Side-chain recognition between an antibody Fv and a ferredoxin

The target was a 4Fe-4S ferredoxin from an unclassified Limnohabitans.

Target sequence: MKLPHIHTPRCTGCGWCVAACPPGVLSLQVVAWRKHAVLHDQQGCTGCSLCERRCPFGVITMVKTPQPVKPQA

Starting antibody Fv, numbered sequentially along each chain: VH: QVQLQQSGAELARPGASVKLSCKASGYTFDLAFISWVKQRTGQGLEWIGENRILSGRVYHNEKFRGKATLTADKSSSTAYVQLSSLTSEDSAVYFCARFNQEGFSYYWGQGTLVTVSA VL: DVLMTQTPLSLPVSLGDQASISCRSSQSLLLSKGYTLLEWYLQKPGQSPKLLIYKASNRFSGVPDRFSGSGSGTDFTLKISRVEAEDLGVYYCFQNYGYTSTFGGGTKLEIK

In silico complex, binder last:
Amino acid sequence: MKLPHIHTPRCTGCGWCVAACPPGVLSLQVVAWRKHAVLHDQQGCTGCSLCERRCPFGVITMVKTPQPVKPQA
Amino acid sequence: QVQLQQSGAELARPGASVKLSCKASGYTFDLAFISWVKQRTGQGLEWIGENRILSGRVYHNEKFRGKATLTADKSSSTAYVQLSSLTSEDSAVYFCARFNQEGFSYYWGQGTLVTVSA
Amino acid sequence: DVLMTQTPLSLPVSLGDQASISCRSSQSLLLSKGYTLLEWYLQKPGQSPKLLIYKASNRFSGVPDRFSGSGSGTDFTLKISRVEAEDLGVYYCFQNYGYTSTFGGGTKLEIK
Repeated sequence: MKLPHIHTPRCTGCGWCVAACPPGVLSLQVVAWRKHAVLHDQQGCTGCSLCERRCPFGVITMVKTPQPVKPQA
Repeated sequence: QVQLQQSGAELARPGASVKLSCKASGYTFDLAFISWVKQRTGQGLEWIGENRILSGRVYHNEKFRGKATLTADKSSSTAYVQLSSLTSEDSAVYFCARFNQEGFSYYWGQGTLVTVSA
Repeated sequence: DVLMTQTPLSLPVSLGDQASISCRSSQSLLLSKGYTLLEWYLQKPGQSPKLLIYKASNRFSGVPDRFSGSGSGTDFTLKISRVEAEDLGVYYCFQNYGYTSTFGGGTKLEIK
């Protein structure tokens, strides 16, 4: 299954991908004083690609092998 | 300011191919997408597809599958559409357009006329 | 996937008339948060299309206030309160909702 990868340094936080996500698995979050999109519920993602299609800046790509999610904080 | 400069008019014979270019300036080319639109003389606008430059992903109208191939060259900030197996139905003006950072408008190129005649 | 039906195909008017152009989509164009992915363009002969309205009702910068867009979901209207000569041309609605985008068939605004 392909999951969205957000190129966060280039994301403006415009919210188009959040609005376009039918299962609602994307949100806008502020990290280090920068607002950007986050895939907050990877298991809820259907791989539909609508977030990529909607991103006006082209900073979302659909990737087949998601990164491991267990880094030490 | 954003500008899209399209290549000059093309005259081609049936069965040939042409490759139209759209050179972008005034923004970071790979941080957007380029759309292509067809308009036959006296007819309406048809969306061909769009090229998401960063990923290389193309979204397209199925009507143009096999007819139009969308590519780009990041080093020259240029998007291309190649039209293959030309027929008289491909005679049209072809526009490129870029989605505006404000989220809803396009900057349009001036159009390229393609004429297919025997 | 999304069909856009535009009426009328031709709209003859006198200068100063009010004009109304309708656009209907085969499915809702409404995203969450109230966003509606519908635009209106004007194309004059020999020119590229120019944006008039985005998000169904927002005038693009520099567009006169005699232009107004309305509607949500599937039914949309562009109104021109007092037609001027520079308003003549072909109007298109445009959807950018799903995996593909679609133009309406166009409405030619012309003098009676």

All structures and binding changes described here were predicted by a computational model, not measured.

The first mutant carried light Lys55Trp, replacing a lysine that lay against target Trp16. Predicted binding was essentially unchanged, and the starting design remained the baseline. The new indole also met target Trp16 and light Lys33 reached target Ala19, but heavy Phe104 and light Leu37 left that tryptophan, so gains and losses may have cancelled.

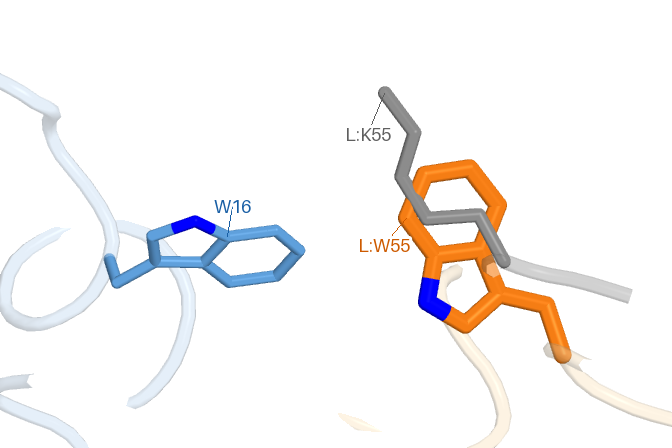
Light Lys55Trp beside target Trp16, with the old side chain gray, the new one orange and the target blue. These views use one predicted model apiece and draw its polar contacts as dashes; the description keeps to bonds found in a majority of the models.

Light Ser32Gly, Tyr97Leu and Ser101Phe were made together. Light Ser32 had hydrogen-bonded to the backbone of target Ala19, light Ser101 to target Arg53, and the backbone of light Tyr97 to target Arg54. The mutant came out behind in the prediction. It could not be placed reliably on the target; losing the serine hydroxyls was a plausible cost, but no edit could be singled out.

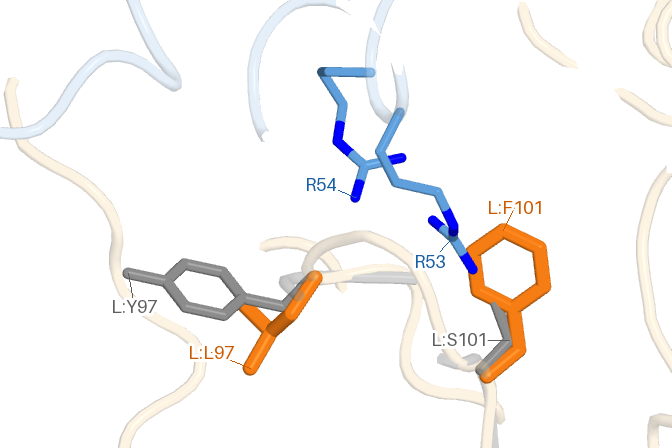
Light Ser101Phe and Tyr97Leu, overlaid on the earlier pose near target Arg53 and Arg54.

Light Asn96Asp altered a residue that hydrogen-bonded to target Arg53 and, through its backbone, to target Arg54. This mutant was predicted to bind better and became the baseline. The aspartate kept the backbone bond and formed salt bridges with both arginines, while heavy Phe104 shifted from target Trp16 to Pro56 and Phe57. Adding negative charge beside these arginines, with little change of shape, probably explained the gain.

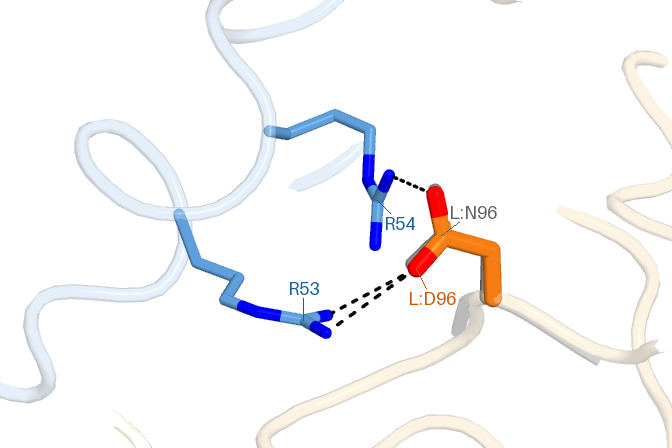
Light Asn96Asp with target Arg53 and Arg54.

Heavy Gln101Trp replaced a glutamine resting on target Pro56. The calculation strongly disfavored it. No dependable complex emerged, leaving only the inference that the bulky indole was hard to accommodate in these surroundings.

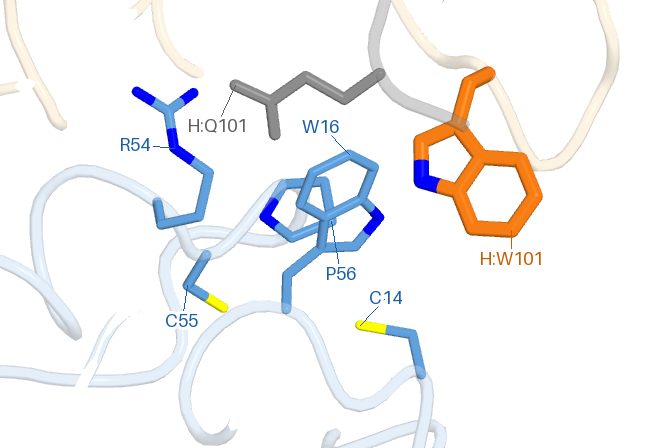
Heavy Gln101Trp, overlaid on the earlier pose near target Trp16, Arg54 and Pro56.

The next mutant combined heavy Phe33Val, Ser55Tyr and Gln101Trp. Heavy Phe33 and Gln101 had both touched target Pro56, while heavy Ser55 hydrogen-bonded to target Glu52 and lay against Thr61. Predicted binding was much stronger, and all three edits entered the baseline. The valine only grazed the target, the tyrosine covered target Val59 and Thr61, and the tryptophan met target Trp16 and Pro56. Since the same tryptophan had fared badly alone, the smaller valine may have made room for it, although this mutant did not separate the contributions.

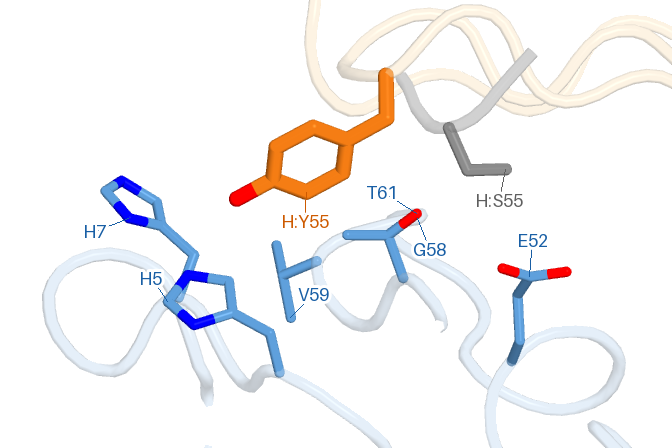
Heavy Ser55Tyr with target residues including Glu52, Val59 and Thr61.

Heavy Leu31Tyr was paired with light Tyr99Thr. The leucine had contacted target Arg10 and Phe57; the light-chain tyrosine had spanned target Cys48, Ser49 and Leu50, bonding to the cysteine's backbone. The pair was predicted to bind worse. Heavy Tyr31 hydrogen-bonded to target Arg10 and added contact with Val59, but heavy Asp30 lost its salt bridge to that arginine, and light Thr99 scarcely reached the target. Either loss could have outweighed the additions.

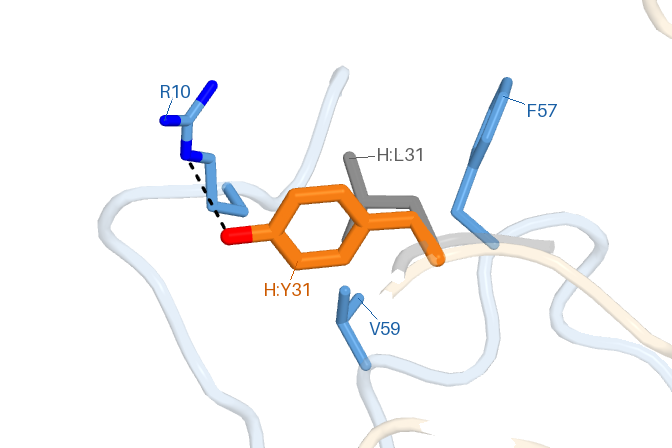
Heavy Leu31Tyr with target Arg10, Phe57 and Val59.

Light Tyr97Asp changed a residue that by then only brushed target Arg53 and Arg54. It came out far behind in the prediction, with no reliable binding geometry. The sparse contacts did not explain this; the ring may have supported the binder's own loop, or another carboxylate beside light Asp96 may have unsettled it.

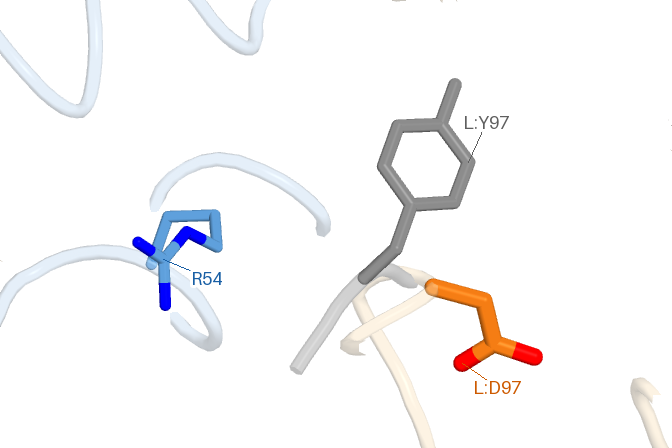
Light Tyr97Asp near target Arg54.

Heavy Arg52Asp reversed the charge of an arginine that lay against the likewise positive target Arg53 and hydrogen-bonded to the backbone of target Glu52, Arg53 and Cys55. Predicted binding was much weaker, and the position of the Fv became uncertain. The backbone bonds apparently mattered more than relief from charge repulsion.

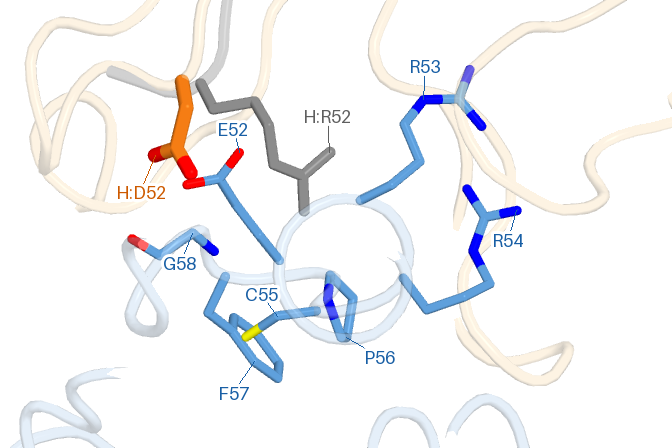
Heavy Arg52Asp, overlaid on the earlier pose beside target Glu52 through Gly58.

Heavy Thr28Gln and Trp101Met replaced a threonine at the fringe of target Arg10 and the tryptophan on target Trp16 and Pro56. The calculation showed no real preference, and the baseline was kept. The glutamine stayed peripheral, while the methionine lay against target Trp16 and Phe57, suggesting that a flexible hydrophobic side chain could stand in for the indole.

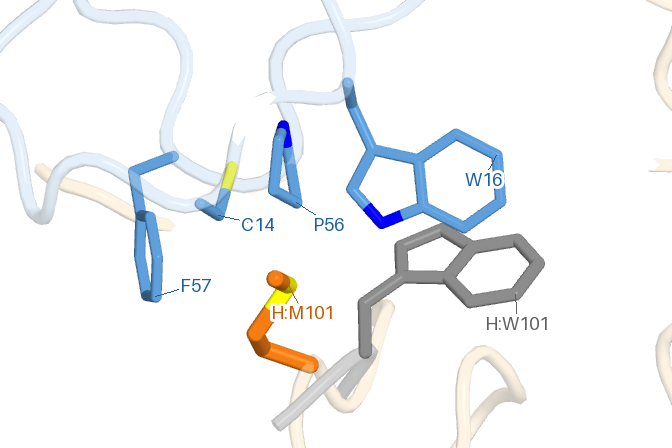
Heavy Trp101Met with target Cys14, Trp16, Pro56 and Phe57.

Heavy Gly103Glu came with light Tyr97His. The glycine had made no consistent target contact, and the tyrosine had only skimmed target Arg53 and Arg54. The mutant came out ahead in the prediction and became the baseline. The glutamate lay against target Phe57, and neighboring heavy Glu102 gained both packing and a hydrogen bond with target Trp16; the histidine remained marginal. A better-seated heavy-chain loop was a possible reason, but neither edit was tested alone.

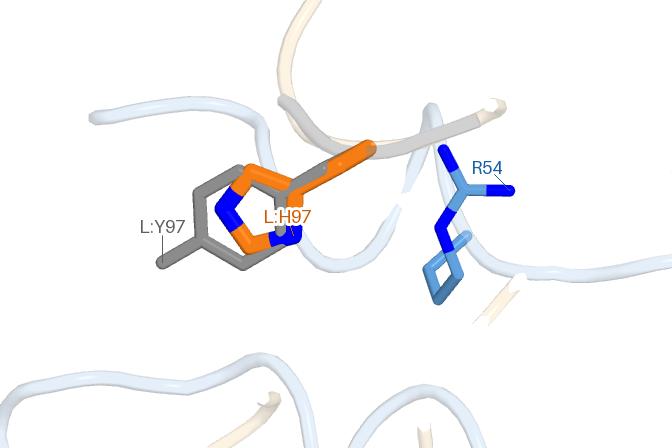
Light Tyr97His near target Arg54.

Heavy Val33Phe restored the original ring where valine made only glancing contact with target Cys55, Pro56 and Gly58. The reversion was disfavored by the calculation. The phenylalanine hardly touched target Pro56, and several contacts elsewhere disappeared, including the salt bridge from heavy Asp30 to target Arg10 and the packing of heavy Tyr59 on target Glu52. In this setting, the extra bulk seemed to disturb the wider interface.

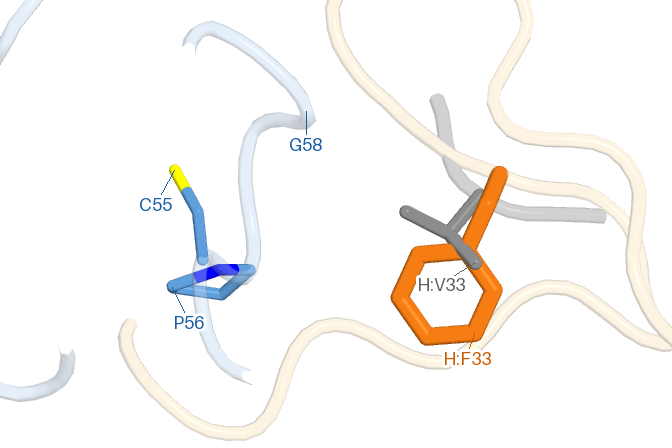
Heavy Val33Phe with target Cys55, Pro56 and Gly58.

Another mutant joined heavy Arg52Ser and Glu102Leu with light Leu37Phe. The arginine had bonded to the backbone around target Arg53; the glutamate had touched target Cys14, Pro56 and Phe57 and hydrogen-bonded to Trp16; the leucine had rested on target Trp16 and Arg54. It was predicted to bind far worse and gave no trustworthy structure. Loss of the arginine might have sufficed, though the other edits could have contributed.

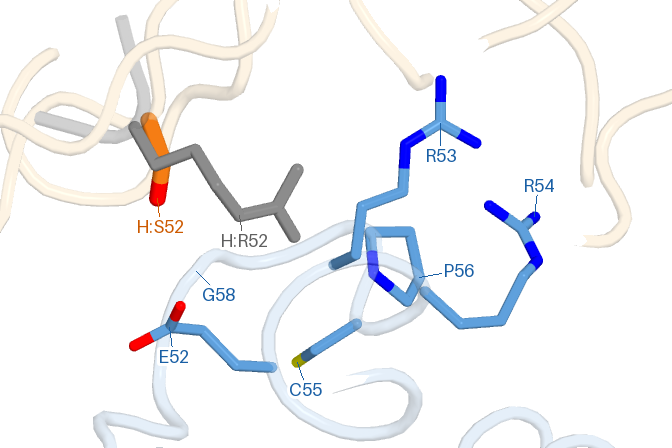
Heavy Arg52Ser with target residues including Glu52, Arg53 and Cys55.

Heavy Asn100Gln lengthened an amide side chain lying on target Pro56 and Phe57. The mutant came out about level in the prediction and was not carried forward. Glutamine kept both contacts and added a hydrogen bond to the backbone of target Pro56, a gain perhaps offset by the cost of ordering a longer side chain.

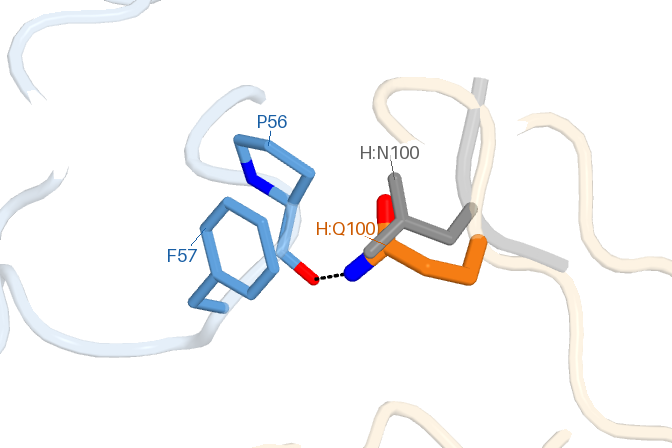
Heavy Asn100Gln with target Pro56 and Phe57.

Heavy Tyr55Ser was combined with light Gly98Asp. The tyrosine had covered target His7, Val59 and Thr61, and the glycine's backbone had bonded to target Arg53. Predicted binding was far weaker. The serine retained only target Thr61, while the aspartate's backbone bonded to target Arg53 and Arg54 without its side chain forming a salt bridge. Lost aromatic packing was a likely cost, but replacing a flexible glycine may also have strained the light-chain loop.

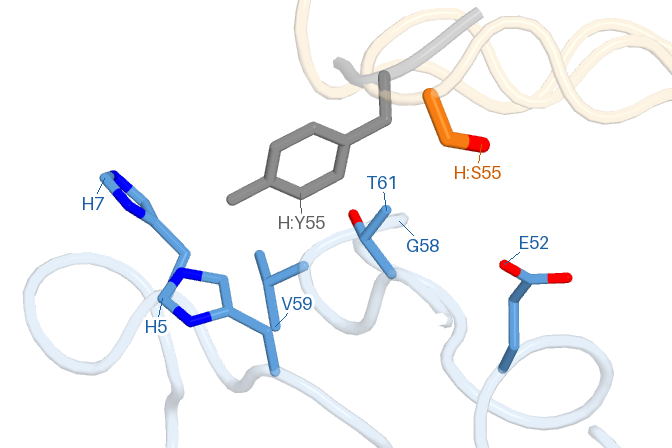
Heavy Tyr55Ser with target residues including His7, Val59 and Thr61.

Heavy Leu31Phe and Asn100Thr changed the leucine on target Arg10 and Phe57 and the asparagine on target Pro56 and Phe57. The calculation disfavored the pair. The phenylalanine traded target Phe57 for Val59, the threonine made no lasting contact, and heavy Asp30 lost its salt bridge to target Arg10. That bridge had also vanished in the mutant with tyrosine at heavy position 31, hinting that rings interfered there, although neither was tried alone.

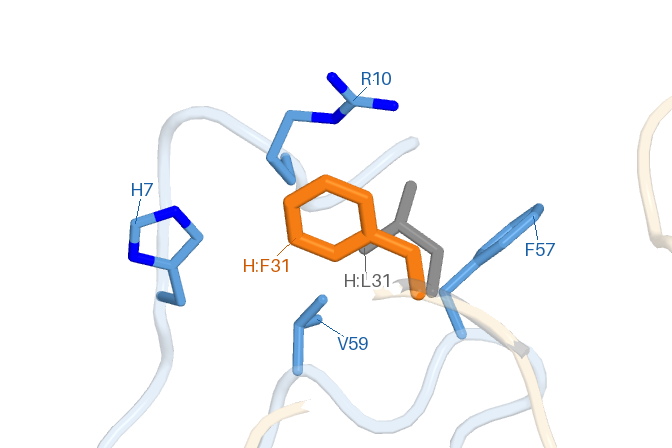
Heavy Leu31Phe with target His7, Arg10, Phe57 and Val59.

Heavy Arg52Ala removed the side chain bonded to the backbone of target Glu52, Arg53 and Cys55, without introducing a negative charge. This mutant came out far behind in the prediction. Alanine merely grazed target Gly58, heavy Trp101 left target Arg54, and heavy Glu102 left target Trp16. The arginine thus appeared to act as an anchor that also kept other contacts in register.

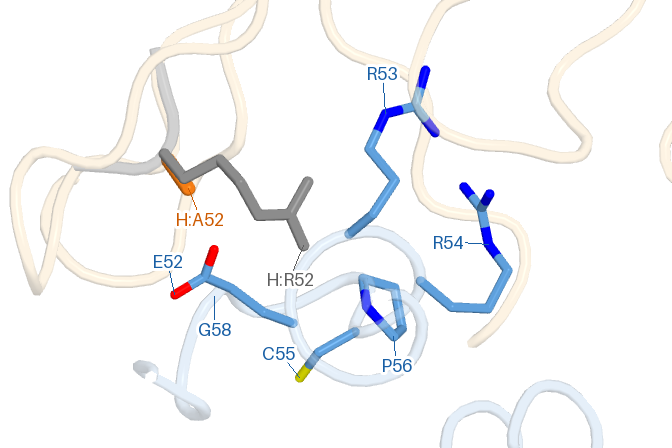
Heavy Arg52Ala with target residues including Glu52, Arg53, Cys55 and Gly58.

Heavy Tyr59Arg replaced a ring that lay across target Glu52 and Arg53 and hydrogen-bonded to the glutamate. The mutant was predicted to bind much worse. The arginine formed a salt bridge with target Glu52 and hydrogen bonds with Ser49, but brought its positive charge close to target Arg53, and contacts around heavy Trp101 rearranged. Repulsion and loss of the ring plausibly outweighed the new polar bonds.

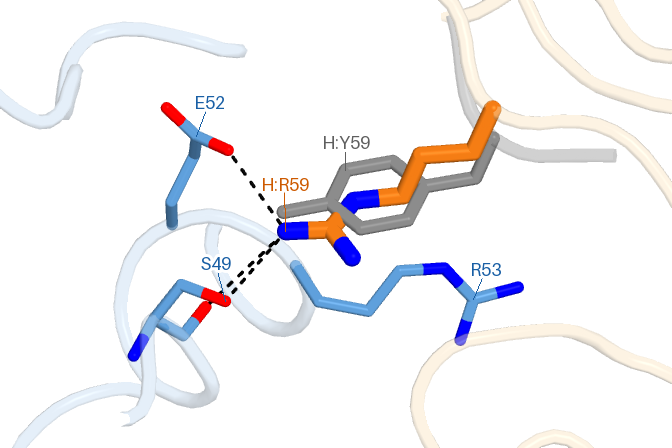
Heavy Tyr59Arg with target Ser49, Glu52 and Arg53.

The best design overall carried heavy Phe33Val, Ser55Tyr, Gln101Trp and Gly103Glu with light Asn96Asp and Tyr97His. It was predicted to bind far better than the starting Fv, and its interface was modelled with confidence.

Final sequence: VH: QVQLQQSGAELARPGASVKLSCKASGYTFDLAVISWVKQRTGQGLEWIGENRILYGRVYHNEKFRGKATLTADKSSSTAYVQLSSLTSEDSAVYFCARFNWEEFSYYWGQGTLVTVSA VL: DVLMTQTPLSLPVSLGDQASISCRSSQSLLLSKGYTLLEWYLQKPGQSPKLLIYKASNRFSGVPDRFSGSGSGTDFTLKISRVEAEDLGVYYCFQDHGYTSTFGGGTKLEIK

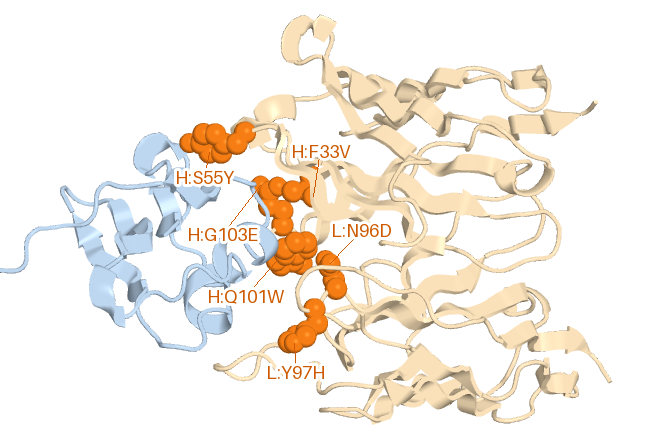
The whole final complex, with the target pale blue, the binder pale orange and side chains that differ from the start as orange spheres.

The predictions favored a binder that met target Arg53 and Arg54 with well-placed carboxylates and hydrogen bonds, supplied by light Asp96 alongside heavy Glu50 and light Ser101. They also favored arginine at heavy position 52 to hold the adjacent target backbone, and tyrosine at heavy position 59 over target Glu52 and Arg53. Charge alone was a poor guide: aspartate at heavy 52 or light 97 and arginine at heavy 59 were all strongly disfavored.

Around target Trp16, Pro56 and Phe57, the calculation favored close packing by heavy residues 100 to 103, with an amide at 100, tryptophan or methionine at 101 and glutamates at 102 and 103. The large residue at heavy 101 was accepted in company with a small valine at heavy 33 and a tyrosine at heavy 55, the latter covering target His7, Val59 and Thr61. On the less direct evidence of combined edits, the predictions also favored keeping light Tyr99 against target Cys48 to Leu50, and avoiding a ring at heavy 31, beside the salt bridge from heavy Asp30 to target Arg10.